Q: The target is restriction endonuclease subunit S from Methanobrevibacter, possibly just one domain of it. The binder is an 84-residue minibinder.
Target sequence: KLRFSGFTDEWNEVTLNDVATFSKGKGISKNDISNYGIECVRYGELYTKYNEMIYNIESKTDLNKNELKLSEKNDILMPCSGETAIDLATASCIQKDQVAIGGDITVIKTNQYAPFITYYLNQKKTEIAKYAQGVSIVHLYPKDFKVMNIRIPSINEQKMNYWTS
Starting binder: MEEEEEEEFEKLLEEVYESLQKLIKAYEKAKDKDPEEYEKYEEQLQHVYIKYSAYYIANGDNMSEEAREKIEEIIRLAREALEN

Structure prediction before any mutation:
């Protein structure tokens, strides 16, 4: 097939693990949610309240900051457990620092442009869902899906940096 | 993609295309007049470019010719608007 002329560099085939590292959020139960305190994200909110990009945080917790895993801008969040594999194959890129990331959330950090990777992963939901395990409670573990091949253009093409050069 | 899903997707892309044209007009109108609105629209255009570029690269081999062409138009329009 003809390549779209707007992309000038060859696309690279890599695994997700080649361009990313993985960690986990730290427990925040529904009872820890408060009207006041530190902004937070719980795993169920990722597939019910948010889309590919998270700018505004709807929930807060009054847990102590030292008990929490805190975000950095451009962290990519994926739920680790849930009811369906498709729900788990949902990635969101958080655009705020210092947001508490709850348990059962995989935190993905990448040396690529995180918004691009996030949109890309959401186009691969069916493929990612194949890595999910379980029947009644479904789990999606980074040790399993991190080997998935992805195809990416240069970082400049990910960001559309042509107009800044 | 099943024929019904393909038609629904192509309809969605047409709605995206029309919305993108309105966004571009608003972006150009805000230039030199409303810096806050200009920046807001610029971010939206950047995300349109990124979203559809990611889709294109992820699904290029698995799209109908009609969907592929529309997505290419969406990417091109967003890029051209940002370059001006």
């Amino acid at each position: 097939k003809l390549r779209f002329s707007g992309f000038t560099d060859e696309w690279n085939e890599v695994t997700l693990n080649d361009v990313a590292t993985f960690s986990k959020g730290k427990g925040i139960s529904k009872n820890d949610i408060s009207n006041y305190g530190i902004e937070c994200v719980r795993y169920g909110e990722l597939y019910t309240k948010y889309n590919e990009m998270i700018y505004n945080i709807e929930s807060k917790t009054d847990l102590n900051k030292n008990e929490l895993k805190l975000s950095e801008k451009n962290d990519i969040l994926m739920p680790c457990s849930g009811e369906t594999a498709i729900d788990l194959a949902t990635a969101s890129c958080i655009q705020k620092d210092q947001v508490a990331i709850g348990g059962d959330i995989t935190v993905i950090k990448t040396n690529q442009y995180a918004p691009f990777i996030t949109y890309y992963l959401n186009q691969k939901k069916t493929e990612i869902a194949k890595y999910a395990q379980g029947v009644s409670i479904v789990h999606l573990y980074p040790k399993d899906f991190k080997v998935m091949n992805i195809r990416i253009p240069s970082i400049n093409e990910q960001k559309m940096n042509y107009w800044t050069s | 993609m099943e024929e019904e899903e393909e038609e629904e997707f192509e309809k969605l892309l047409e709605e995206v295309y029309e919305s993108l044209q309105k966004l571009i007009k608003a972006y150009e109108k805000a230039k030199d007049k409303d810096p806050e609105e200009y920046e807001k629209y610029e971010e939206q255009l950047q995300h349109v470019y990124i979203k559809y570029s990611a889709y294109y690269i992820a699904n290029g081999d698995n799209m109908s010719e009609e969907a592929r062409e529309k997505i290419e138009e969406i990417i091109r329009l967003a890029r051209e608007a940002l370059e001006n």
Where do the two meet?

A: Mostly along the binder's helix 2. Its Ile50, Ala54 and Ile57 lie against the target's Phe116, with Tyr113, Tyr119 and Tyr120 close by, while Tyr56 and Ile57 reach the target's Phe7 and Trp11. Helix 3 adds contacts at the target's Phe4, Gly6 and Met160. Helix 1 makes no steady target contact. All of this, structures and binding changes alike, is computed; nothing has been measured. Each mutant is built from the reference, the best design so far, and replaces it only if predicted to bind better.

Q: Take Ala54→Phe/Glu72→Gly. Ala54 packs against the target's Phe116, Tyr119 and Tyr120; Glu72, on helix 3, touches the target's Phe4. Does this impair binding?

A: Yes, binding is predicted to be badly impaired. The model finds no placement it trusts, so no new contacts can be read. Size is a likely reason: Phe is much bulkier than Ala in a spot already lined with rings. Losing Glu72 may also contribute.

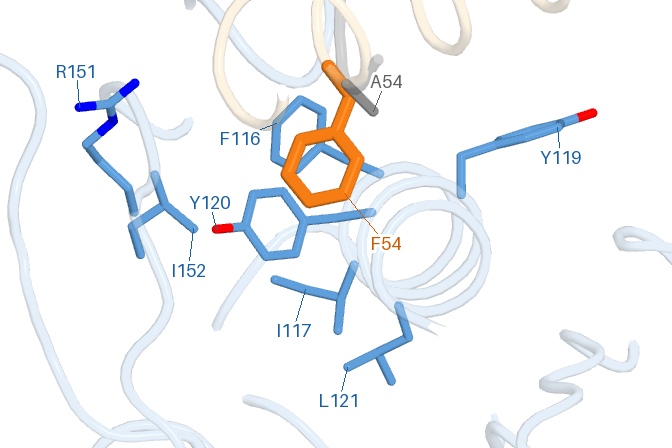
Ala54→Phe laid onto the earlier design's pose: old side chain gray, new one orange, and target residues including Phe116, Tyr119 and Tyr120 blue. Each close-up shows one of several predicted models, with close polar atoms joined by dashes; the description keeps to bonds found in a majority of the models.

Q: Next, Glu36→Ala/Gln46→Phe, both on helix 2. Neither original residue holds a steady target contact. Could this mutant boost the binder's grip?

A: No, it is predicted to bind less well. Phe46 does pack against the target's Tyr113, Lys159 and Tyr162, and Ile50 gains Pro115, while Ala36 touches nothing. The contacts don't explain the loss; they show only that added contact need not mean better predicted binding.

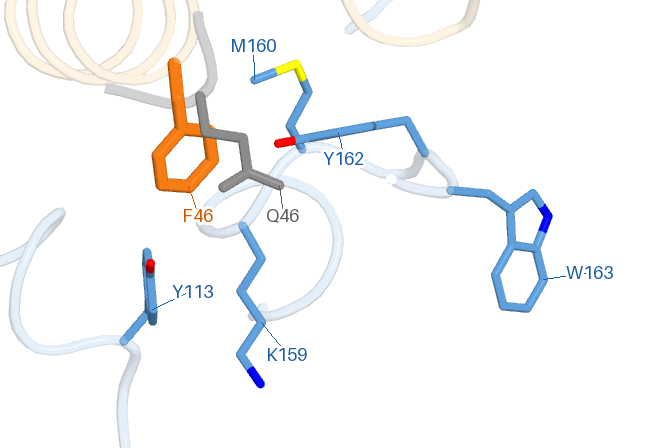
Gln46→Phe, with the target's Tyr113, Lys159, Met160, Tyr162 and Trp163.

Q: Now Tyr56→Trp/Asp61→Gly. Tyr56 packs on the target's Phe4, Phe7 and Trp11, and its side chain hydrogen-bonds to the backbone of Phe4. Asp61 has no steady contact. After these mutations, how well does the binder bind?

A: Probably about as well as before, so the reference stays. Trp56 packs on the target's Leu2, Arg3, Phe4 and Trp11, giving up the hydrogen bond and Phe7; Gly61 just grazes Leu2. One large aromatic replacing another may be why little changes.

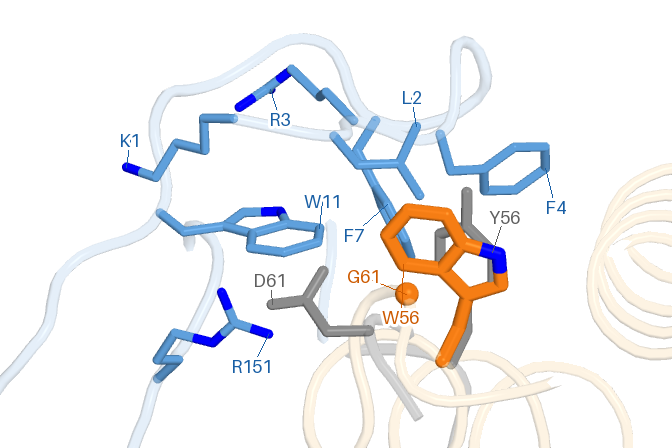
Tyr56→Trp/Asp61→Gly, with target residues including Leu2, Arg3, Phe4 and Trp11.

Q: Back to position 54, with Ala54→Arg alone. Ala54 still packs on the target's Phe116, Tyr119 and Tyr120. What is the net effect on binding?

A: A large net loss, by prediction. Again the model can't place the binder with confidence. With no second mutation, the loss belongs to Arg54, probably because a long, charged side chain replaces a tiny nonpolar one.

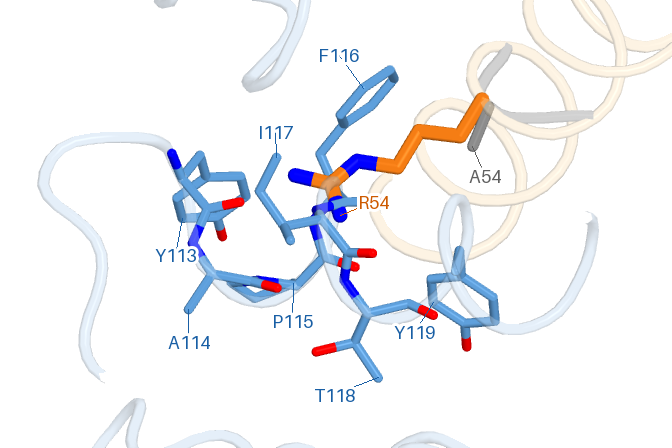
Ala54→Arg laid onto the earlier design's pose, with target residues including Tyr113, Phe116 and Tyr119.

Q: Consider Ala54→Phe/Ile57→Arg. Ala54's contacts are as before; Ile57 packs on the target's Phe7, Trp11, Phe116, Arg151 and Pro153, and its backbone hydrogen-bonds to Arg151. Does this cost anything in binding?

A: Yes, much of the binding is predicted to be lost, and no trustworthy pose emerges. Arg57 would put a positive charge where a nonpolar side chain met the target's own Arg151, a plausible problem, but Phe54 could be equally to blame.

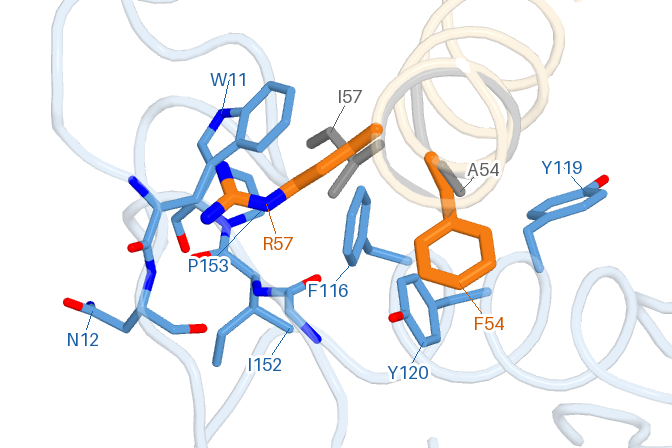
Ala54→Phe/Ile57→Arg laid onto the earlier design's pose, with target residues including Trp11, Phe116, Tyr120 and Arg151.

Q: On helix 3, Ile75→Val/Glu83→Phe. Ile75 packs on the target's Phe4 and Glu83 on its Met160. Would you expect this to destabilise the complex?

A: Yes, the complex is likely destabilised, and strongly. The binder shifts to a different pose in which Val75 has no steady contact and Phe83 merely skims the target's Gln123. The contacts record the shift without showing which mutation causes it.

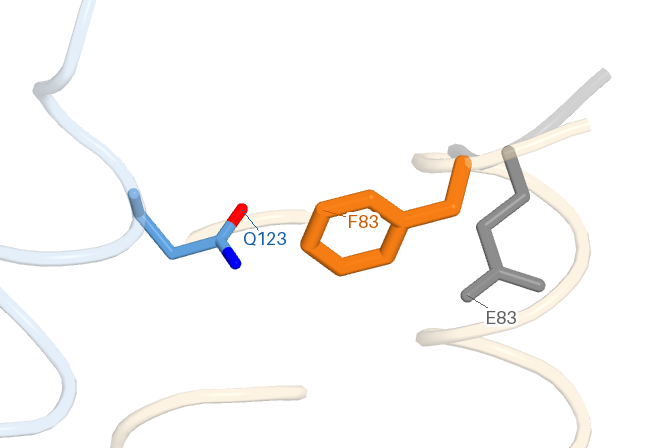
Glu83→Phe, with the old binder laid onto the new pose and the target's Gln123.

Q: Try Tyr56→Lys/Ala58→Ser. Tyr56 has its packing on Phe4, Phe7 and Trp11 and its hydrogen bond to Phe4's backbone; Ala58 packs on the target's Tyr120 and Gln123, with a backbone hydrogen bond to Lys124. Is binding impaired?

A: Yes, severely, according to the model's prediction. Lys56 only brushes the target's Arg3. Ser58 keeps the backbone bond and packs on Tyr120 and Lys124, but Ser53 and Ile57 lose Phe7, and Glu72 loses Phe4. Swapping an aromatic ring for a charged chain is the likelier cause, though the two mutations aren't separated.

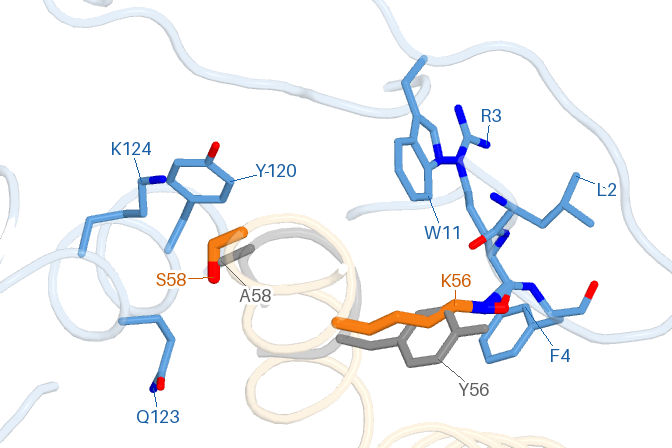
Tyr56→Lys/Ala58→Ser, with target residues including Arg3, Phe4, Trp11, Tyr120 and Lys124.

Q: What about Ala54→Leu/Tyr56→Trp, where the originals hold the contacts already described? Could it strengthen binding?

A: No, it is predicted to weaken binding. The pose changes: Leu54 packs on the target's Tyr113, Pro115, Phe116 and Tyr119, but Trp56 loses steady contact. Since Trp56 was tolerated beside Gly61, the extra bulk of Leu54 is the likelier culprit, though this isn't proven.

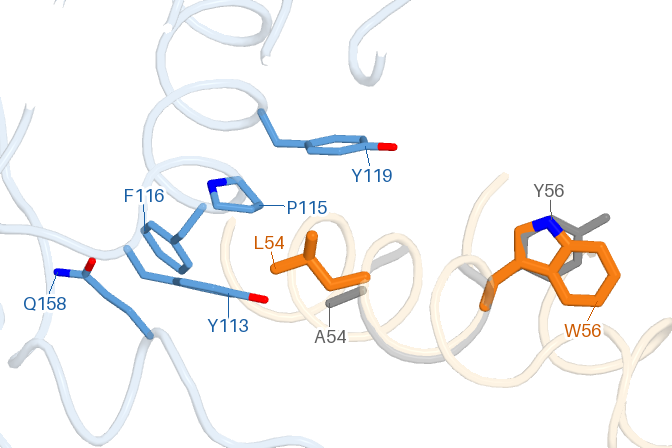
Ala54→Leu/Tyr56→Trp, with the old binder laid onto the new pose and target residues including Tyr113, Pro115, Phe116 and Tyr119.

Q: Then Ser53→Gly/Ala54→Ile. Ser53 packs on the target's Phe7, beside Ala54 with its three aromatic neighbours. How well does this mutant bind?

A: Probably far less well than before, with no reliable placement to inspect. Ile is also bulkier than Ala, which fits the pattern at position 54, but Gly53 may share the blame.

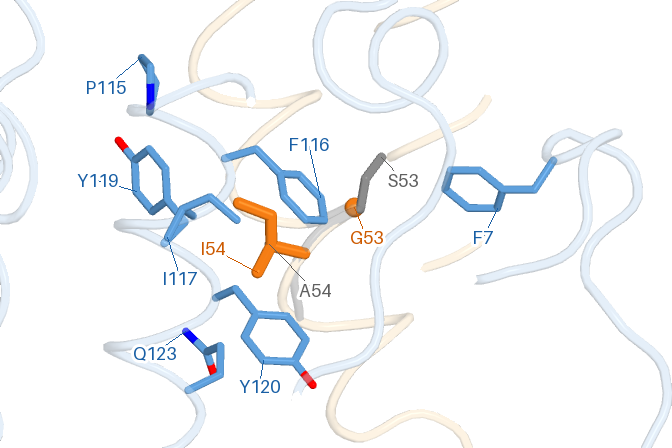
Ser53→Gly/Ala54→Ile laid onto the earlier design's pose, with target residues including Phe7, Phe116, Tyr119 and Tyr120.

Q: And Ala54→Glu by itself, replacing the same small contact with Phe116, Tyr119 and Tyr120? What is the net effect?

A: A large net loss is predicted, and the model is again unsure where the binder sits. Arg and Glu carry opposite charges and both fail alone, so the sign of the charge is probably not the issue; a larger, charged side chain is.

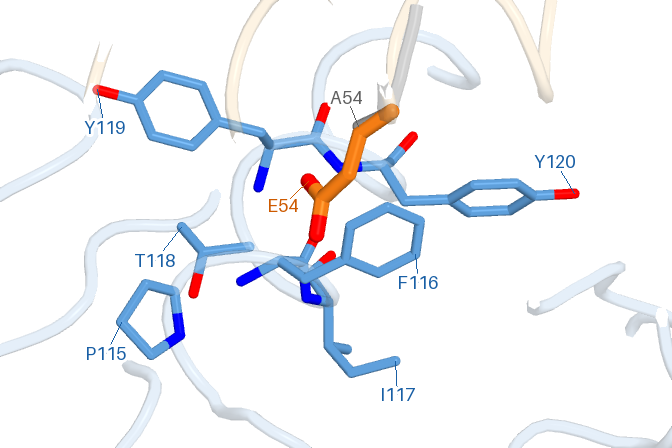
Ala54→Glu laid onto the earlier design's pose, with target residues including Phe116, Tyr119 and Tyr120.

Q: One turn earlier on helix 2, Ile50→Val. Ile50 packs on the target's Tyr113, Phe116 and Tyr119. Does the mutation cost us anything?

A: No, it is predicted to gain binding. Val50 keeps all three contacts and adds Pro115. A slightly smaller nonpolar side chain may simply fit better here. Val50 is carried forward in the new reference.

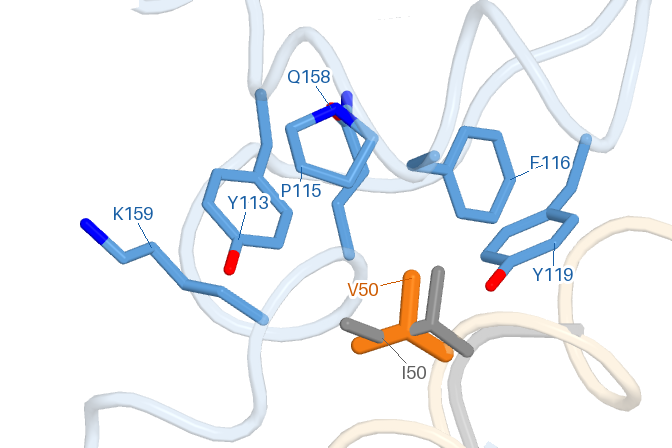
Ile50→Val, with target residues including Tyr113, Pro115, Phe116 and Tyr119.

Q: From that reference, Gln46→His/Tyr55→Gln. Gln46 now hydrogen-bonds through its side chain to the backbone of the target's Lys159; Tyr55 packs on the target's Tyr119 and Gln123. Is the complex destabilised?

A: No, the complex is likely stabilised. His46 keeps the hydrogen bond and adds packing on the target's Tyr113. Gln55 hydrogen-bonds to Gln123, a sensible polar match, and Asn59 gains a bond to that residue's backbone, while Arg79 loses one to Gly6's. The gain can't be divided between the mutations; both join the reference.

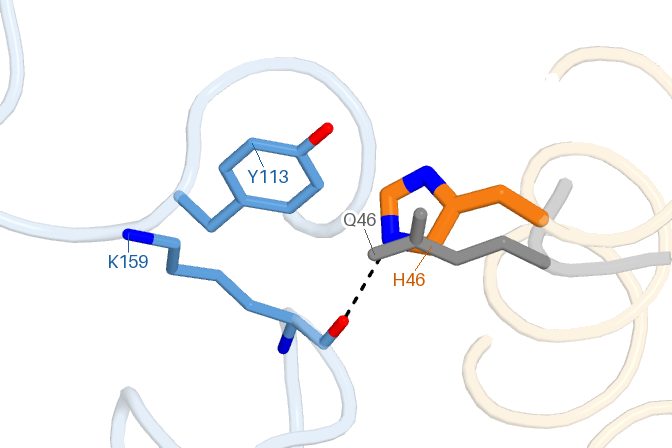
Gln46→His, with the target's Tyr113 and Lys159.

Q: On helix 3, Arg79→Lys. Arg79 packs on the target's Met160. Does this impair binding?

A: No; binding is predicted to stay intact. Lys79 keeps Met160 and hydrogen-bonds to the backbone of the target's Gly6. Both side chains are long and positively charged, which may explain the tie. The reference keeps Arg79.

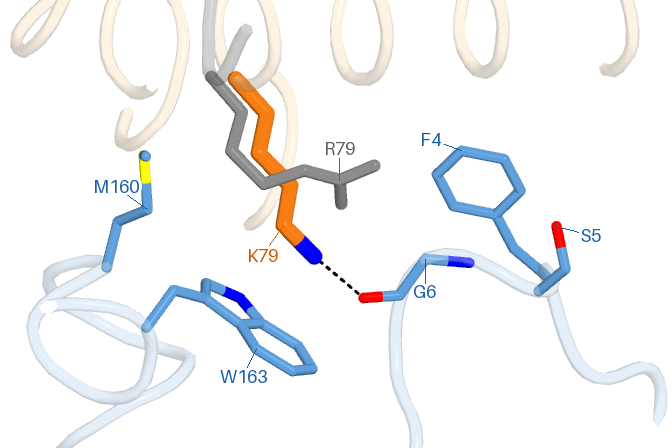
Arg79→Lys, with target residues including Gly6 and Met160.

Q: Helix 1 now: Leu12→Ala/Ser19→Ala. Neither original touches the target steadily. Could this boost binding?

A: No, a large drop in binding is predicted. The pose changes, and Ala19 packs on the target's Phe7 while Ala12 touches nothing. Leu12's bulk may help hold the binder's own helices together, but the target contacts can't confirm that.

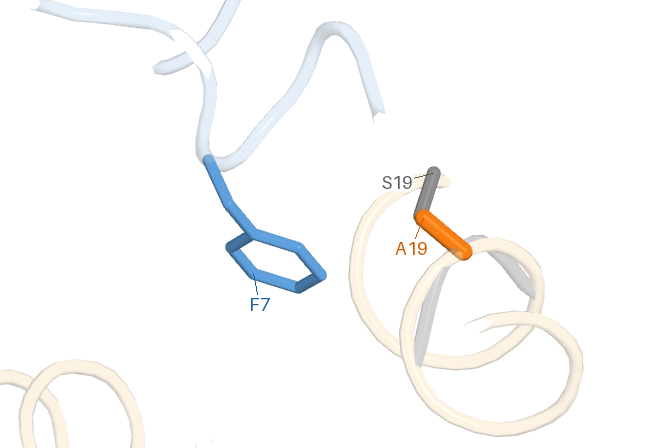
Ser19→Ala, with the old binder laid onto the new pose and the target's Phe7.

Q: Combine Asn59→Leu/Arg79→Lys. Asn59 hydrogen-bonds to the target's Gln123, side chain and backbone both; Arg79 packs on Met160. How well does this bind?

A: Probably about as well as the reference, which is kept. Leu59 packs on Gln123, and Lys79 holds Met160 and bonds to Gly6's backbone. Ala58 gains Lys124 and Glu83 gains Met160, but Asp61 loses its salt bridge with the target's Arg151. Gains and losses may offset each other.

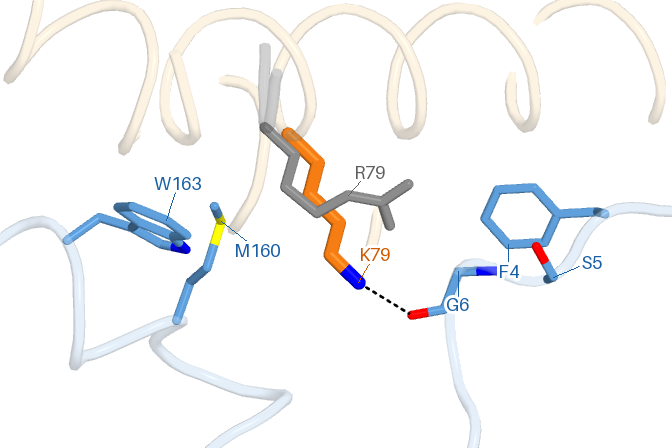
Arg79→Lys in the Asn59→Leu/Arg79→Lys mutant, with target residues including Gly6 and Met160.

Q: Helix 1 again, with Glu7→Lys/Leu20→Val, neither residue touching the target. What is the net effect?

A: No net effect is predicted. Both new residues also stay clear of the target, which fits the result; elsewhere, Arg68 picks up the target's Leu2. The reference is unchanged.

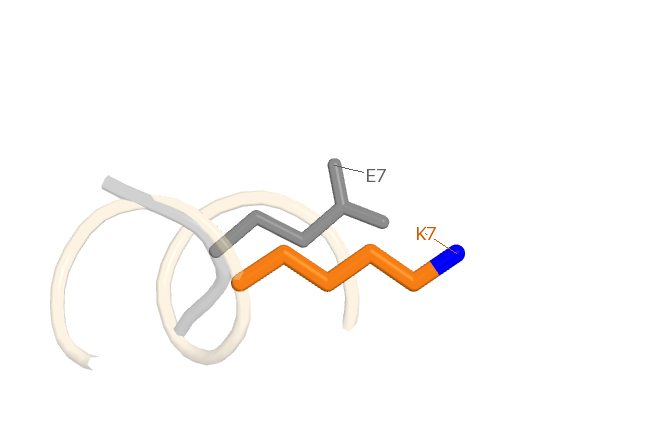
Glu7→Lys, with no target residue close enough to be drawn.

Q: Consider His47→Leu/Glu72→Tyr. His47 packs on and hydrogen-bonds to the target's Tyr119; Glu72 packs on Phe4. Is there a cost?

A: Yes, a large loss of binding is predicted. In a different pose, Leu47 packs on the target's Phe7, Trp11 and Tyr120, and Tyr72 has no steady contact. Leu's side chain can't hydrogen-bond as His does, a possible reason, but Tyr72 may contribute.

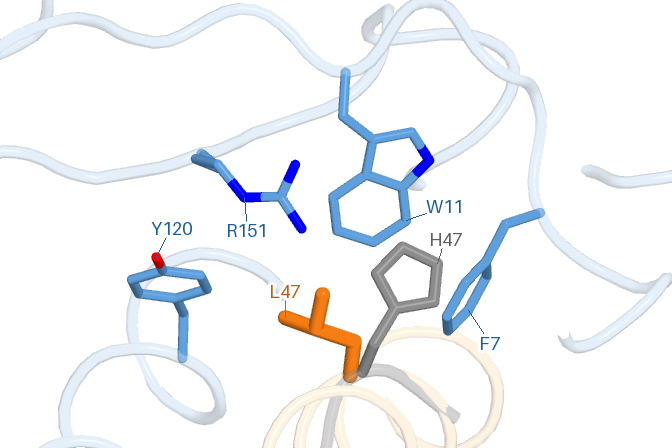
His47→Leu, with the old binder laid onto the new pose and the target's Phe7, Trp11, Tyr120 and Arg151.

Q: Which design comes out best overall?

A: The reference carrying Gln46→His, Ile50→Val and Tyr55→Gln, predicted to bind far better than the starting binder.
Final binder: MEEEEEEEFEKLLEEVYESLQKLIKAYEKAKDKDPEEYEKYEEQLHHVYVKYSAQYIANGDNMSEEAREKIEEIIRLAREALEN

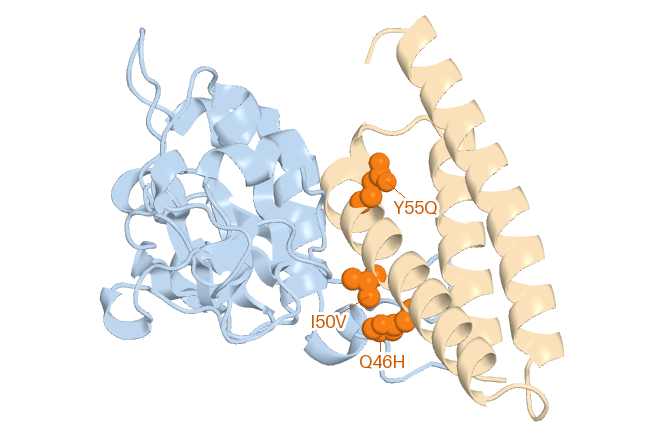
The whole final complex, target pale blue and binder pale orange, with the side chains that differ from the start as orange spheres.

Q: So what does this target want from a binder?

A: The predictions favor a helix that lies close to the target's aromatic patch. Position 54 should stay Ala: Arg and Glu each fail alone, and Phe, Leu and Ile fail in combinations. Position 50 wants a compact nonpolar side chain, with Val ahead of Ile. Position 57 appears to need a nonpolar one, though Arg was tried only alongside Phe54. Position 56 seems to want an aromatic; Trp can match Tyr, while Lys came with a heavy predicted loss in a double mutant.

Around that core, polar side chains suit the edges: His46 near Tyr113 and Lys159, His47 at Tyr119, and Gln55 at Gln123, though none was tested alone. Position 79 accepts Arg or Lys. Avoid bulk at 54, and don't count on extra contacts, since Phe46 gained several in a mutant predicted to be worse. Be careful away from the interface too: the Leu12/Ser19 double mutant fares badly without either original residue touching the target.